Client: The target is antibiotic biosynthesis monooxygenase from Enterobacterales: MSGNIKLVIAKFIAQEGKGEELFDAIERCIAPSRAEEGCIHYDVYKNTQDENIFLIHEKWQGEQAIQYHFEQTHFKRLIADTDPLLAAVPDIKSIDL

The starting antibody Fv is: VH: QVQLQESGPGLVKPSETLSLTCTVSGFSVRYYHWHWVRQAPGKGLEWLGVIINKGSTYYNTPFTSRLTISVDTSKNQFSLKLSSVTAADTAVYYCARQGWIGIDHWGQGTLVTVSS VL: EIVLTQSPDFQSVTPKEKVTITCRASQSGGLKLHWYQQKPDQSPKLLIKHTFMLSSGIPSRFSGSGSGTDFTLTINSLEAEDAATYYCQQSESSPLTFGQGTKLEIK

Here is the predicted structure of the unmutated complex.
Amino acid sequence: MSGNIKLVIAKFIAQEGKGEELFDAIERCIAPSRAEEGCIHYDVYKNTQDENIFLIHEKWQGEQAIQYHFEQTHFKRLIADTDPLLAAVPDIKSIDL
Amino acid sequence: QVQLQESGPGLVKPSETLSLTCTVSGFSVRYYHWHWVRQAPGKGLEWLGVIINKGSTYYNTPFTSRLTISVDTSKNQFSLKLSSVTAADTAVYYCARQGWIGIDHWGQGTLVTVSS
Amino acid sequence: EIVLTQSPDFQSVTPKEKVTITCRASQSGGLKLHWYQQKPDQSPKLLIKHTFMLSSGIPSRFSGSGSGTDFTLTINSLEAEDAATYYCQQSESSPLTFGQGTKLEIK
């Protein structure tokens, strides 16, 4: 049943001049996140018109997969590394598919 | 390390304006979201309002006519003004930062007493 | 405005026992629900964010769950330092609101 699959879209906006550092922090989270059993995909996109704006497009096997992801050291490191680099709180949407 | 510290008068007379300042260190107030929350003695937490990037403010409904939150980026501070106070405004006032998810840094709080 | 109602208001508990605190929201639908711990004479401390995610430095004996209108904070093996008042808080809709609080005392 497809009702348990979750789509997550997270938008990150870097402080002025911090776009490269923000991307580096996000990039370190990609491979470990993709390695999680519940991860269907985890893809990062950069806005072509604004080097400070990034989008993470994620798909998970359900709410428990997302909960497991939030408990991982690579996710907690992402929070810690990005906190001093972001201009605003990240915009994160979670959608049932 | 992000730190927040409230300052201002501990005693305010009824009908006057309560004025508090939050000094922030370790992070720029121009980024993220900055909240004021209060707690009357023996009572629960009450959200007052927030100032976000670019200066937009959102106030809790009972306070929309009396509350002003502002930011001074040159001093790395944000401030609270609550006009026309009464004894019901006696509370500990907290300034706080909203991080990724939730309010992750709080000042130590300052008691403001409204008394004749 | 979303009203959050916590239960119980007060509970006296024994160390090492499991404690459950509930928070019920007056409206449903994608609620961003957080939990704060406030020890006597201290500022609130973010404990659980987004229903189930432990804040940095929070012991694993704390956990959160819930969906729709019903949310739960669980302390699996209570320690004496957990004596505090606990608040749920929603950030889905302005104005932001807190539950009325649940005070835990340790015997």
């Amino acid at each position: 049943m497809s009702g348990n699959i979750k789509l997550v879209i997270a938008k990150f906006i870097a402080q002025e001049g911090k776009g490269e550092e923000l991307f580096d922090a996000i990039e370190r989270c990609i491979a470990p996140s993709r390695a999680e059993e519940g991860c269907i995909h985890y893809d990062v996109y950069k806005n072509t018109q604004d080097e400070n704006i990034f989008l993470i497009h994620e798909k998970w096997q359900g709410e428990q997969a997302i909960q497991y992801h939030f408990e991982q050291t690579h996710f907690k490191r992402l929070i810690a590394d990005t906190d001093p680099l972001l201009a605003a709180v990240p915009d994160i949407k979670s959608i049932d598919l | 390390q992000v730190q927040l510290q409230e300052s201002g008068p501990g005693l305010v007379k009824p009908s006057e304006t309560l004025s508090l300042t939050c000094t922030v260190s370790g992070f720029s107030v121009r980024y993220y979201h900055w909240h004021w929350v209060r707690q009357a003695p023996g009572k629960g937490l009450e959200w007052l309002g927030v100032i976000i990037n670019k200066g937009s403010t959102y106030y809790n409904t009972p306070f929309t006519s009396r509350l002003t939150i502002s930011v001074d980026t040159s001093k790395n501070q944000f401030s609270l003004k609550l006009s026309s106070v009464t004894a019901a405004d006696t509370a500990v006032y907290y300034c706080a930062r909203q991080g990724w998810i939730g309010i992750d840094h709080w000042g130590q709080g300052t008691l403001v007493t409204v008394s004749s | 405005e979303i009203v959050l109602t916590q239960s119980p208001d007060f509970q006296s508990v024994t160390p090492k026992e499991k404690v459950t605190i509930t928070c019920r929201a007056s409206q449903s639908g994608g609620l961003k629900l957080h939990w704060y711990q406030q020890k006597p004479d201290q500022s609130p401390k973010l404990l659980i964010k987004h229903t189930f995610m432990l804040s940095s430095g929070i012991p694993s004996r704390f956990s959160g769950s819930g969906s729709g209108t019903d949310f739960t904070l669980t302390i699996n093996s209570l320690e004496a330092e957990d004596a505090a008042t606990y608040y749920c808080q929603q950030s889905e809709s302005s104005p932001l609101t807190f539950g009325q609080g649940t005070k835990l005392e340790i015997k």

Consultant: The structures and binding effects here are all predictions, so experiments could show something different.

Client: Numbering sequentially along each chain, what does heavy-chain Ile101 to Phe do?

Consultant: Predicted binding is much stronger. In CDR-H3, isoleucine has no steady target contact, whereas phenylalanine packs against the target's helical Phe70 and Phe75. The larger ring probably reaches an aromatic patch that isoleucine cannot cover. Although heavy-chain Trp100 loses a hydrogen bond to target Thr82, this mutant becomes the current lead.

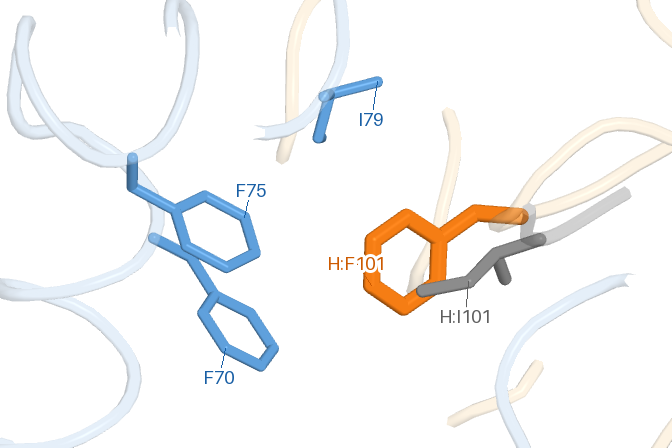
Heavy-chain Ile101 to Phe, with the old side chain gray, the new one orange, and target Phe70, Phe75 and Ile79 blue. Only one of the repeated predictions is pictured each time, with dashes for its possible hydrogen bonds; the text goes by what most predictions agree on, which may be fewer bonds.

Client: What about heavy-chain Tyr31 to Thr and His33 to Val?

Consultant: The pair is predicted to destabilize the complex greatly. In CDR-H1, Tyr31 rests against target Gln15 and Ala87, while threonine only grazes target Asp83. Valine keeps histidine's contact with target Val89, but the binder shifts and heavy-chain Tyr32 loses its backbone hydrogen bond to target Ala87.

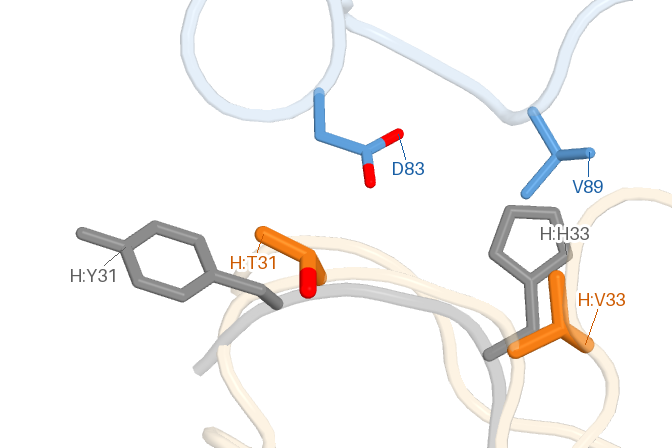
Heavy-chain Tyr31 to Thr and His33 to Val near target Asp83 and Val89, with the old binder overlaid on the new pose.

Client: And heavy-chain Tyr32 to Gly with light-chain Ser94 to Tyr?

Consultant: This mutant is a better predicted binder and becomes the current lead. Glycine gives up tyrosine's packing and its hydrogen bonds to target Asp83, but keeps the backbone bond to target Ala87. Heavy-chain His33 gains contact with target Ala88 and a hydrogen bond to the Val89 backbone, perhaps because the loop has room to settle. Light-chain position 94 makes no steady target contact either way, though neither swap is tested alone.

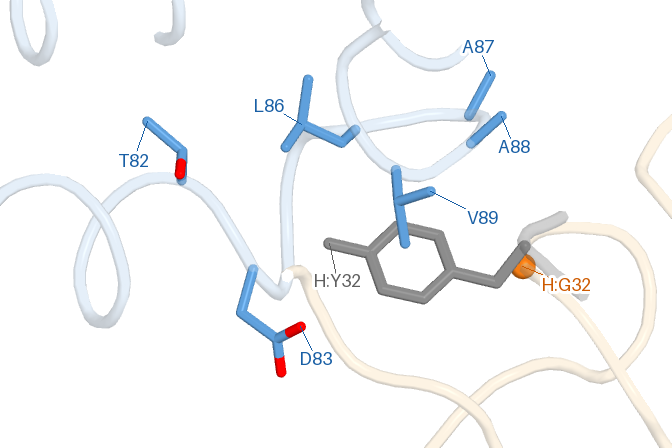
Heavy-chain Tyr32 to Gly beside target Asp83, Leu86, Ala87 and Ala88.

Client: How do heavy-chain Tyr31 to Ile and His33 to Tyr fare with light-chain His50 to Trp?

Consultant: The predicted effect is strongly negative. Isoleucine still meets target Ala87, but loses Gln15 and the hydrogen bond Tyr31 now makes to the target's Glu16 backbone. Tyr33 lacks histidine's bond to target Val89. Tryptophan extends from target Phe70 to Ile92 and Ser94, yet the salt bridge between heavy-chain Arg97 and target Asp83 disappears.

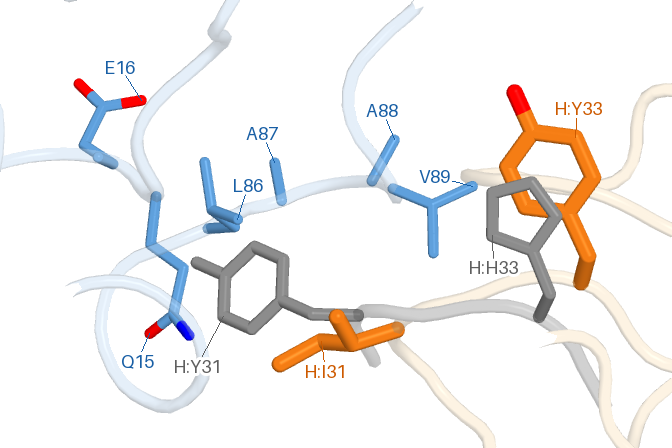
Heavy-chain Tyr31 to Ile and His33 to Tyr near target Gln15, Glu16, Ala87 and Val89.

Client: What happens with heavy-chain Gly99 to Trp and Phe101 to Ile?

Consultant: Predicted binding is far weaker, with no reliable pose from which to read new contacts. The ring that meets target Phe70 and Phe75 is gone, and tryptophan may crowd the spot where glycine skims target Val89.

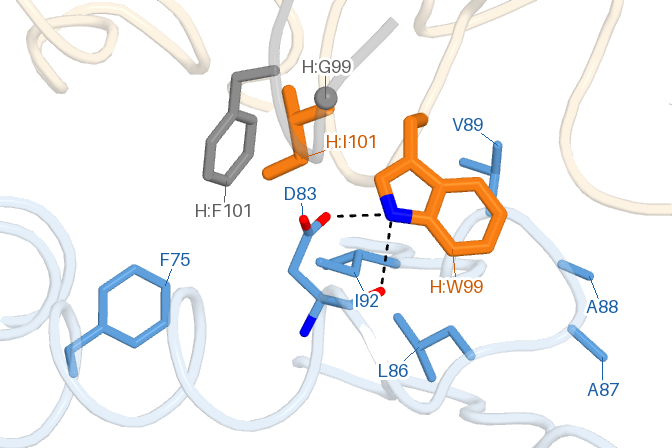
Heavy-chain Gly99 to Trp and Phe101 to Ile with target Phe75, Asp83 and Val89.

Client: And heavy-chain Tyr31 to Asn with Gln98 to Ala?

Consultant: Together they are predicted to be very harmful. Asparagine trades tyrosine's packing and hydrogen bond for a faint touch on target Asp83 and Pro84, and alanine loses glutamine's slight contact with target Val89. The binder moves, breaking the backbone bond to target Ala87 and the salt bridge to Asp83.

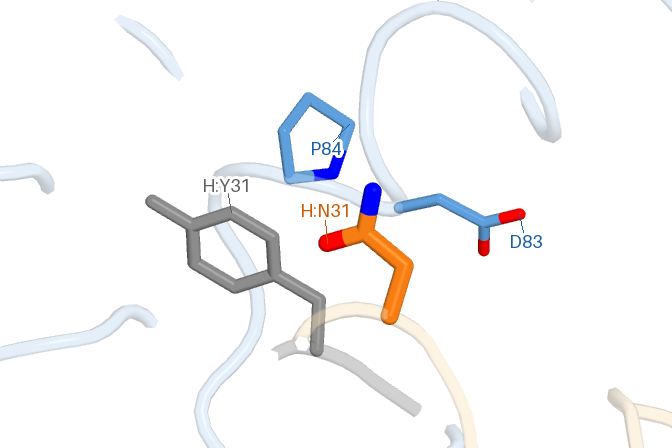
Heavy-chain Tyr31 to Asn near target Asp83 and Pro84, with the old binder overlaid on the new pose.

Client: What of heavy-chain Phe27 to His with light-chain His50 to Ala?

Consultant: These swaps are predicted to be harmless but bring no gain, so the current lead stays. Their respective contacts with target Asp83 and Phe70 fade, while light-chain Met53 picks up target Phe75. Neither original contact seems essential.

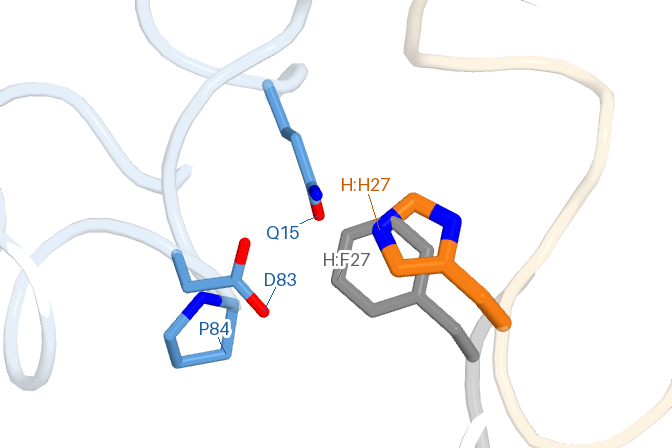
Heavy-chain Phe27 to His beside target Gln15, Asp83 and Pro84.

Client: How about heavy-chain Tyr31 to Glu, with light-chain His50 to Phe and Phe52 to Tyr?

Consultant: That mutant is a much poorer predicted binder. Glutamate lies against target Pro84 instead of Gln15, Glu16 and Ala87. In CDR-L2, Phe50 adds target Ile92 and Ser94, while Tyr52 exchanges target Phe70 for Glu63. These contacts apparently cannot offset a shifted pose that lacks the Ala87 backbone bond and Asp83 salt bridge.

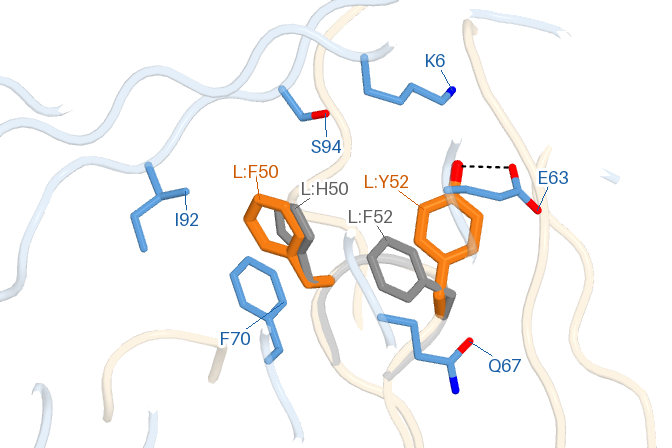
Light-chain Phe52 to Tyr and His50 to Phe near target Glu63, Gln67, Phe70 and Ile92, with the old binder overlaid on the new pose.

Client: What do heavy-chain His33 to Glu and Phe101 to Ile do?

Consultant: They are predicted to destabilize the complex sharply. Glutamate touches target Val89 but loses histidine's hydrogen bond there and its contact with Ala88. Isoleucine leaves target Phe70 and Phe75 and merely brushes Ile79. Its earlier showing suggests it accounts for at least part of the loss.

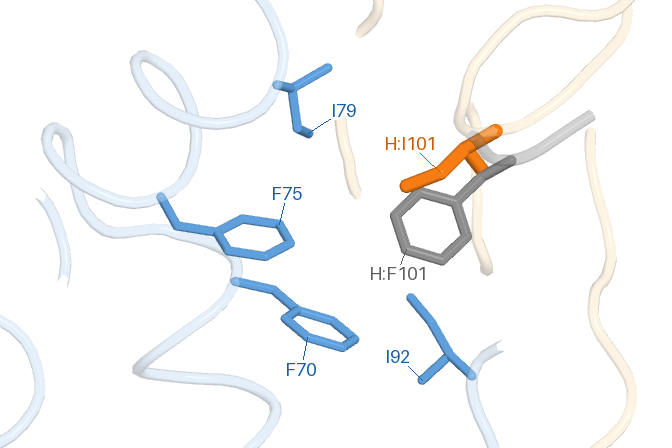
Heavy-chain Phe101 to Ile among target Phe70, Phe75, Ile79 and Ile92.

Client: And heavy-chain Asn53 to Gln?

Consultant: Predicted binding is about the same, and the swap is not kept. This CDR-H2 side chain moves from target Ala87 to Ala88, apparently an even trade.

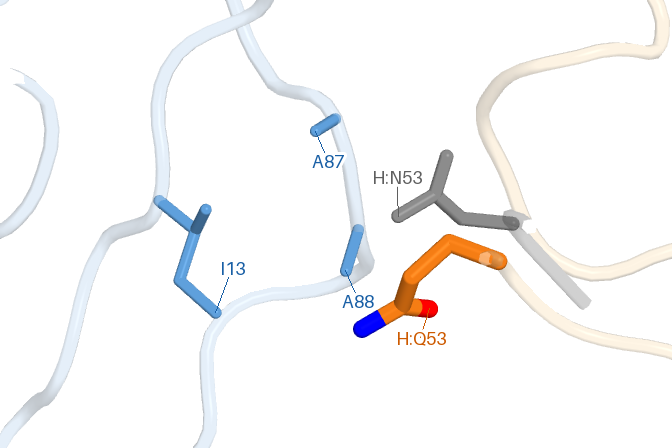
Heavy-chain Asn53 to Gln beside target Ala87 and Ala88.

Client: What happens with heavy-chain Gly32 to Val and Trp100 to Glu?

Consultant: Predicted binding is far weaker than for the current lead, and no dependable pose emerges. In CDR-H3, Trp100 fills a hydrophobic pocket of target Phe12, Phe75, Leu78, Ile79, Leu86, Pro90 and Ile92, where a charge is probably costly. Valine may also disturb glycine's backbone bond to target Ala87.

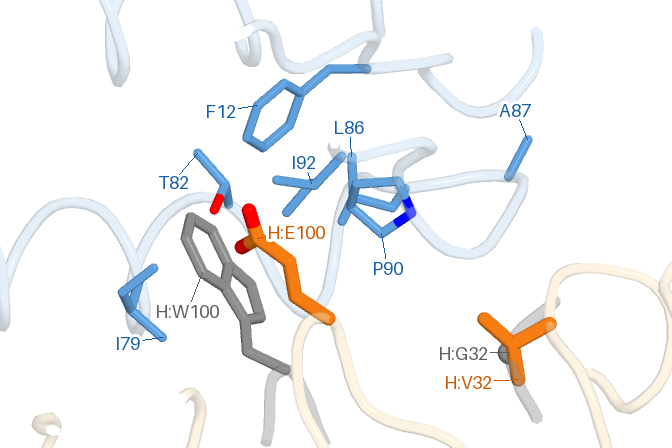
Heavy-chain Trp100 to Glu and Gly32 to Val with target Phe12, Ile79, Leu86, Ala87 and Pro90.

Client: What about heavy-chain Gly99 to Tyr?

Consultant: The swap is predicted to be very harmful. Where glycine skims target Val89, tyrosine packs against target Asp83, and heavy-chain His33 loses its bond to the Val89 backbone. As with tryptophan, bulk here may disturb the fit of neighboring loops.

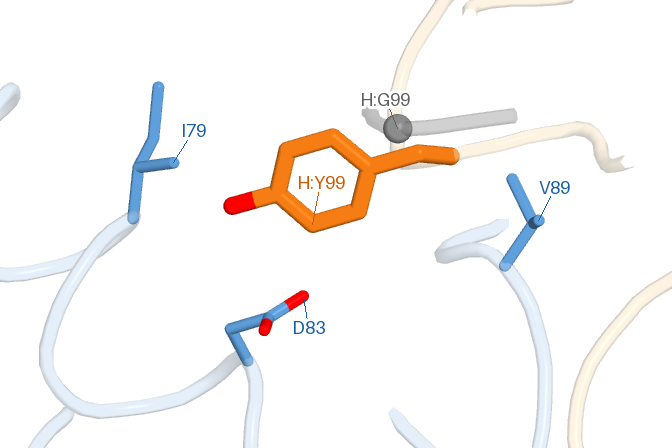
Heavy-chain Gly99 to Tyr near target Ile79, Asp83 and Val89.

Client: And heavy-chain Asn53 to Met?

Consultant: The predicted effect is neutral, so asparagine stays. Like glutamine, methionine contacts target Ala88 instead of Ala87, suggesting that polarity matters little here.

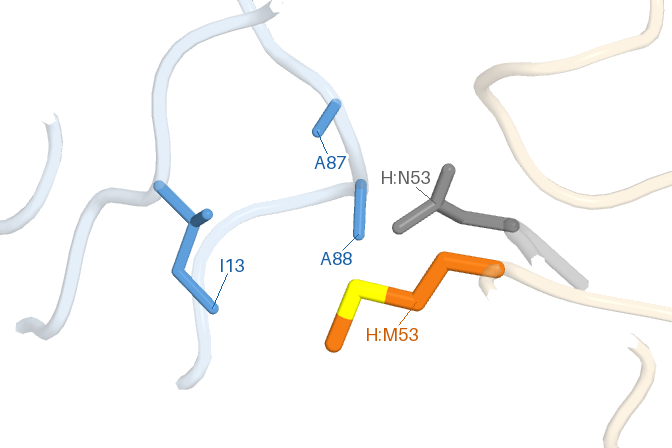
Heavy-chain Asn53 to Met beside target Ala87 and Ala88.

Client: What comes of heavy-chain Lys54 to Asp and Ile103 to Phe, with light-chain Leu96 to Phe?

Consultant: They are predicted to stabilize the complex, and all three join the current lead. None of these positions steadily touches the target before or after, so their own contacts do not explain it. The effect may be indirect: heavy-chain Asn53 and Gln98 gain packing against target Ala88 and Val89, respectively, and heavy-chain Trp100 regains its bond to target Thr82.

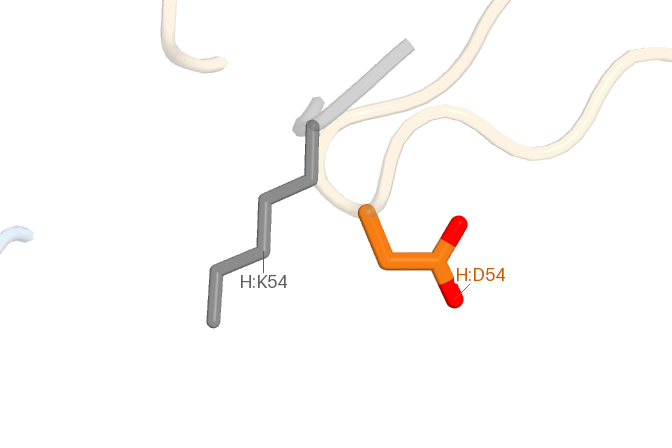
Heavy-chain Lys54 to Asp, with no target residue close enough to draw.

Client: How do heavy-chain Tyr31 to Asn, Arg97 to Val and Phe101 to Tyr fare?

Consultant: The mutant is a far poorer predicted binder, with no trustworthy pose. It removes Tyr31's ring and the charge that pairs with target Asp83, and adds a hydroxyl to the ring facing target Phe70, Phe75 and Ile92. Any of these could contribute.

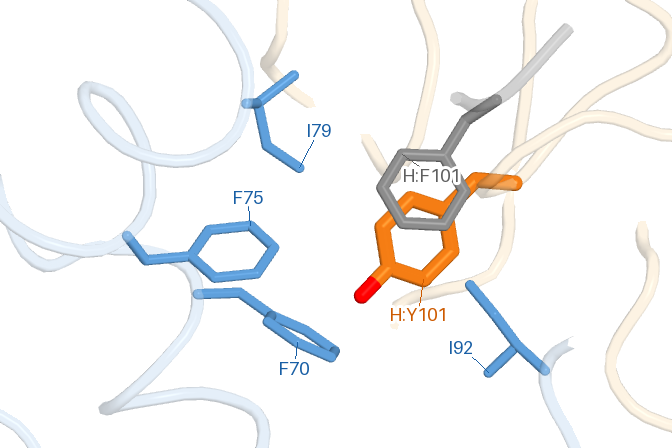
Heavy-chain Phe101 to Tyr with target Phe70, Phe75 and Ile92.

Client: And heavy-chain Tyr31 to Phe?

Consultant: Predicted binding is essentially unchanged, and tyrosine stays. Phenylalanine keeps the packing against target Gln15 and Ala87 without the bond to Glu16, so the ring probably matters more than the hydroxyl.

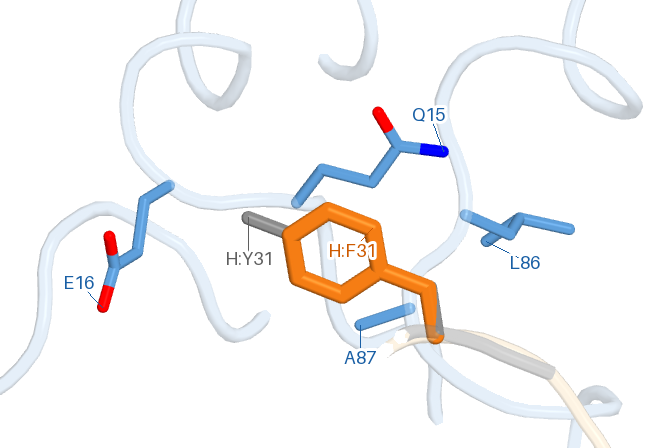
Heavy-chain Tyr31 to Phe beside target Gln15, Glu16 and Ala87.

Client: Which design is best overall?

Consultant: The current lead, a far better predicted binder than the start. It carries heavy-chain Gly32, Asp54, Phe101 and Phe103, and light-chain Tyr94 and Phe96: VH: QVQLQESGPGLVKPSETLSLTCTVSGFSVRYGHWHWVRQAPGKGLEWLGVIINDGSTYYNTPFTSRLTISVDTSKNQFSLKLSSVTAADTAVYYCARQGWFGFDHWGQGTLVTVSS VL: EIVLTQSPDFQSVTPKEKVTITCRASQSGGLKLHWYQQKPDQSPKLLIKHTFMLSSGIPSRFSGSGSGTDFTLTINSLEAEDAATYYCQQSESYPFTFGQGTKLEIK

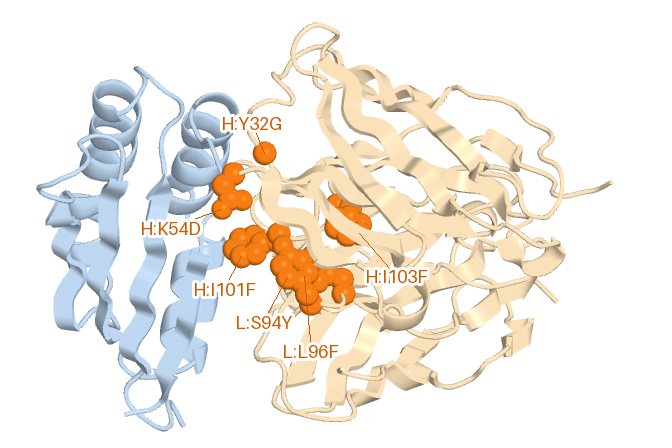
The final complex, with the target pale blue, the binder pale orange and side chains that differ from the start as orange spheres.

Client: What does this target want from a binder?

Consultant: The predictions favor heavy-chain Trp100 in the hydrophobic pocket, Phe101 against target Phe70 and Phe75, and an aromatic ring at heavy-chain 31. They also favor heavy-chain Gly32 and His33 bonding to the target backbone at Ala87 and Val89, and heavy-chain Arg97 pairing with target Asp83, though these three and Trp100 are only changed alongside other swaps. Heavy-chain 53 looks tolerant. The predictions argue against bulk at heavy-chain 99, charge in the pocket, and non-aromatic side chains at heavy-chain 31 or 101.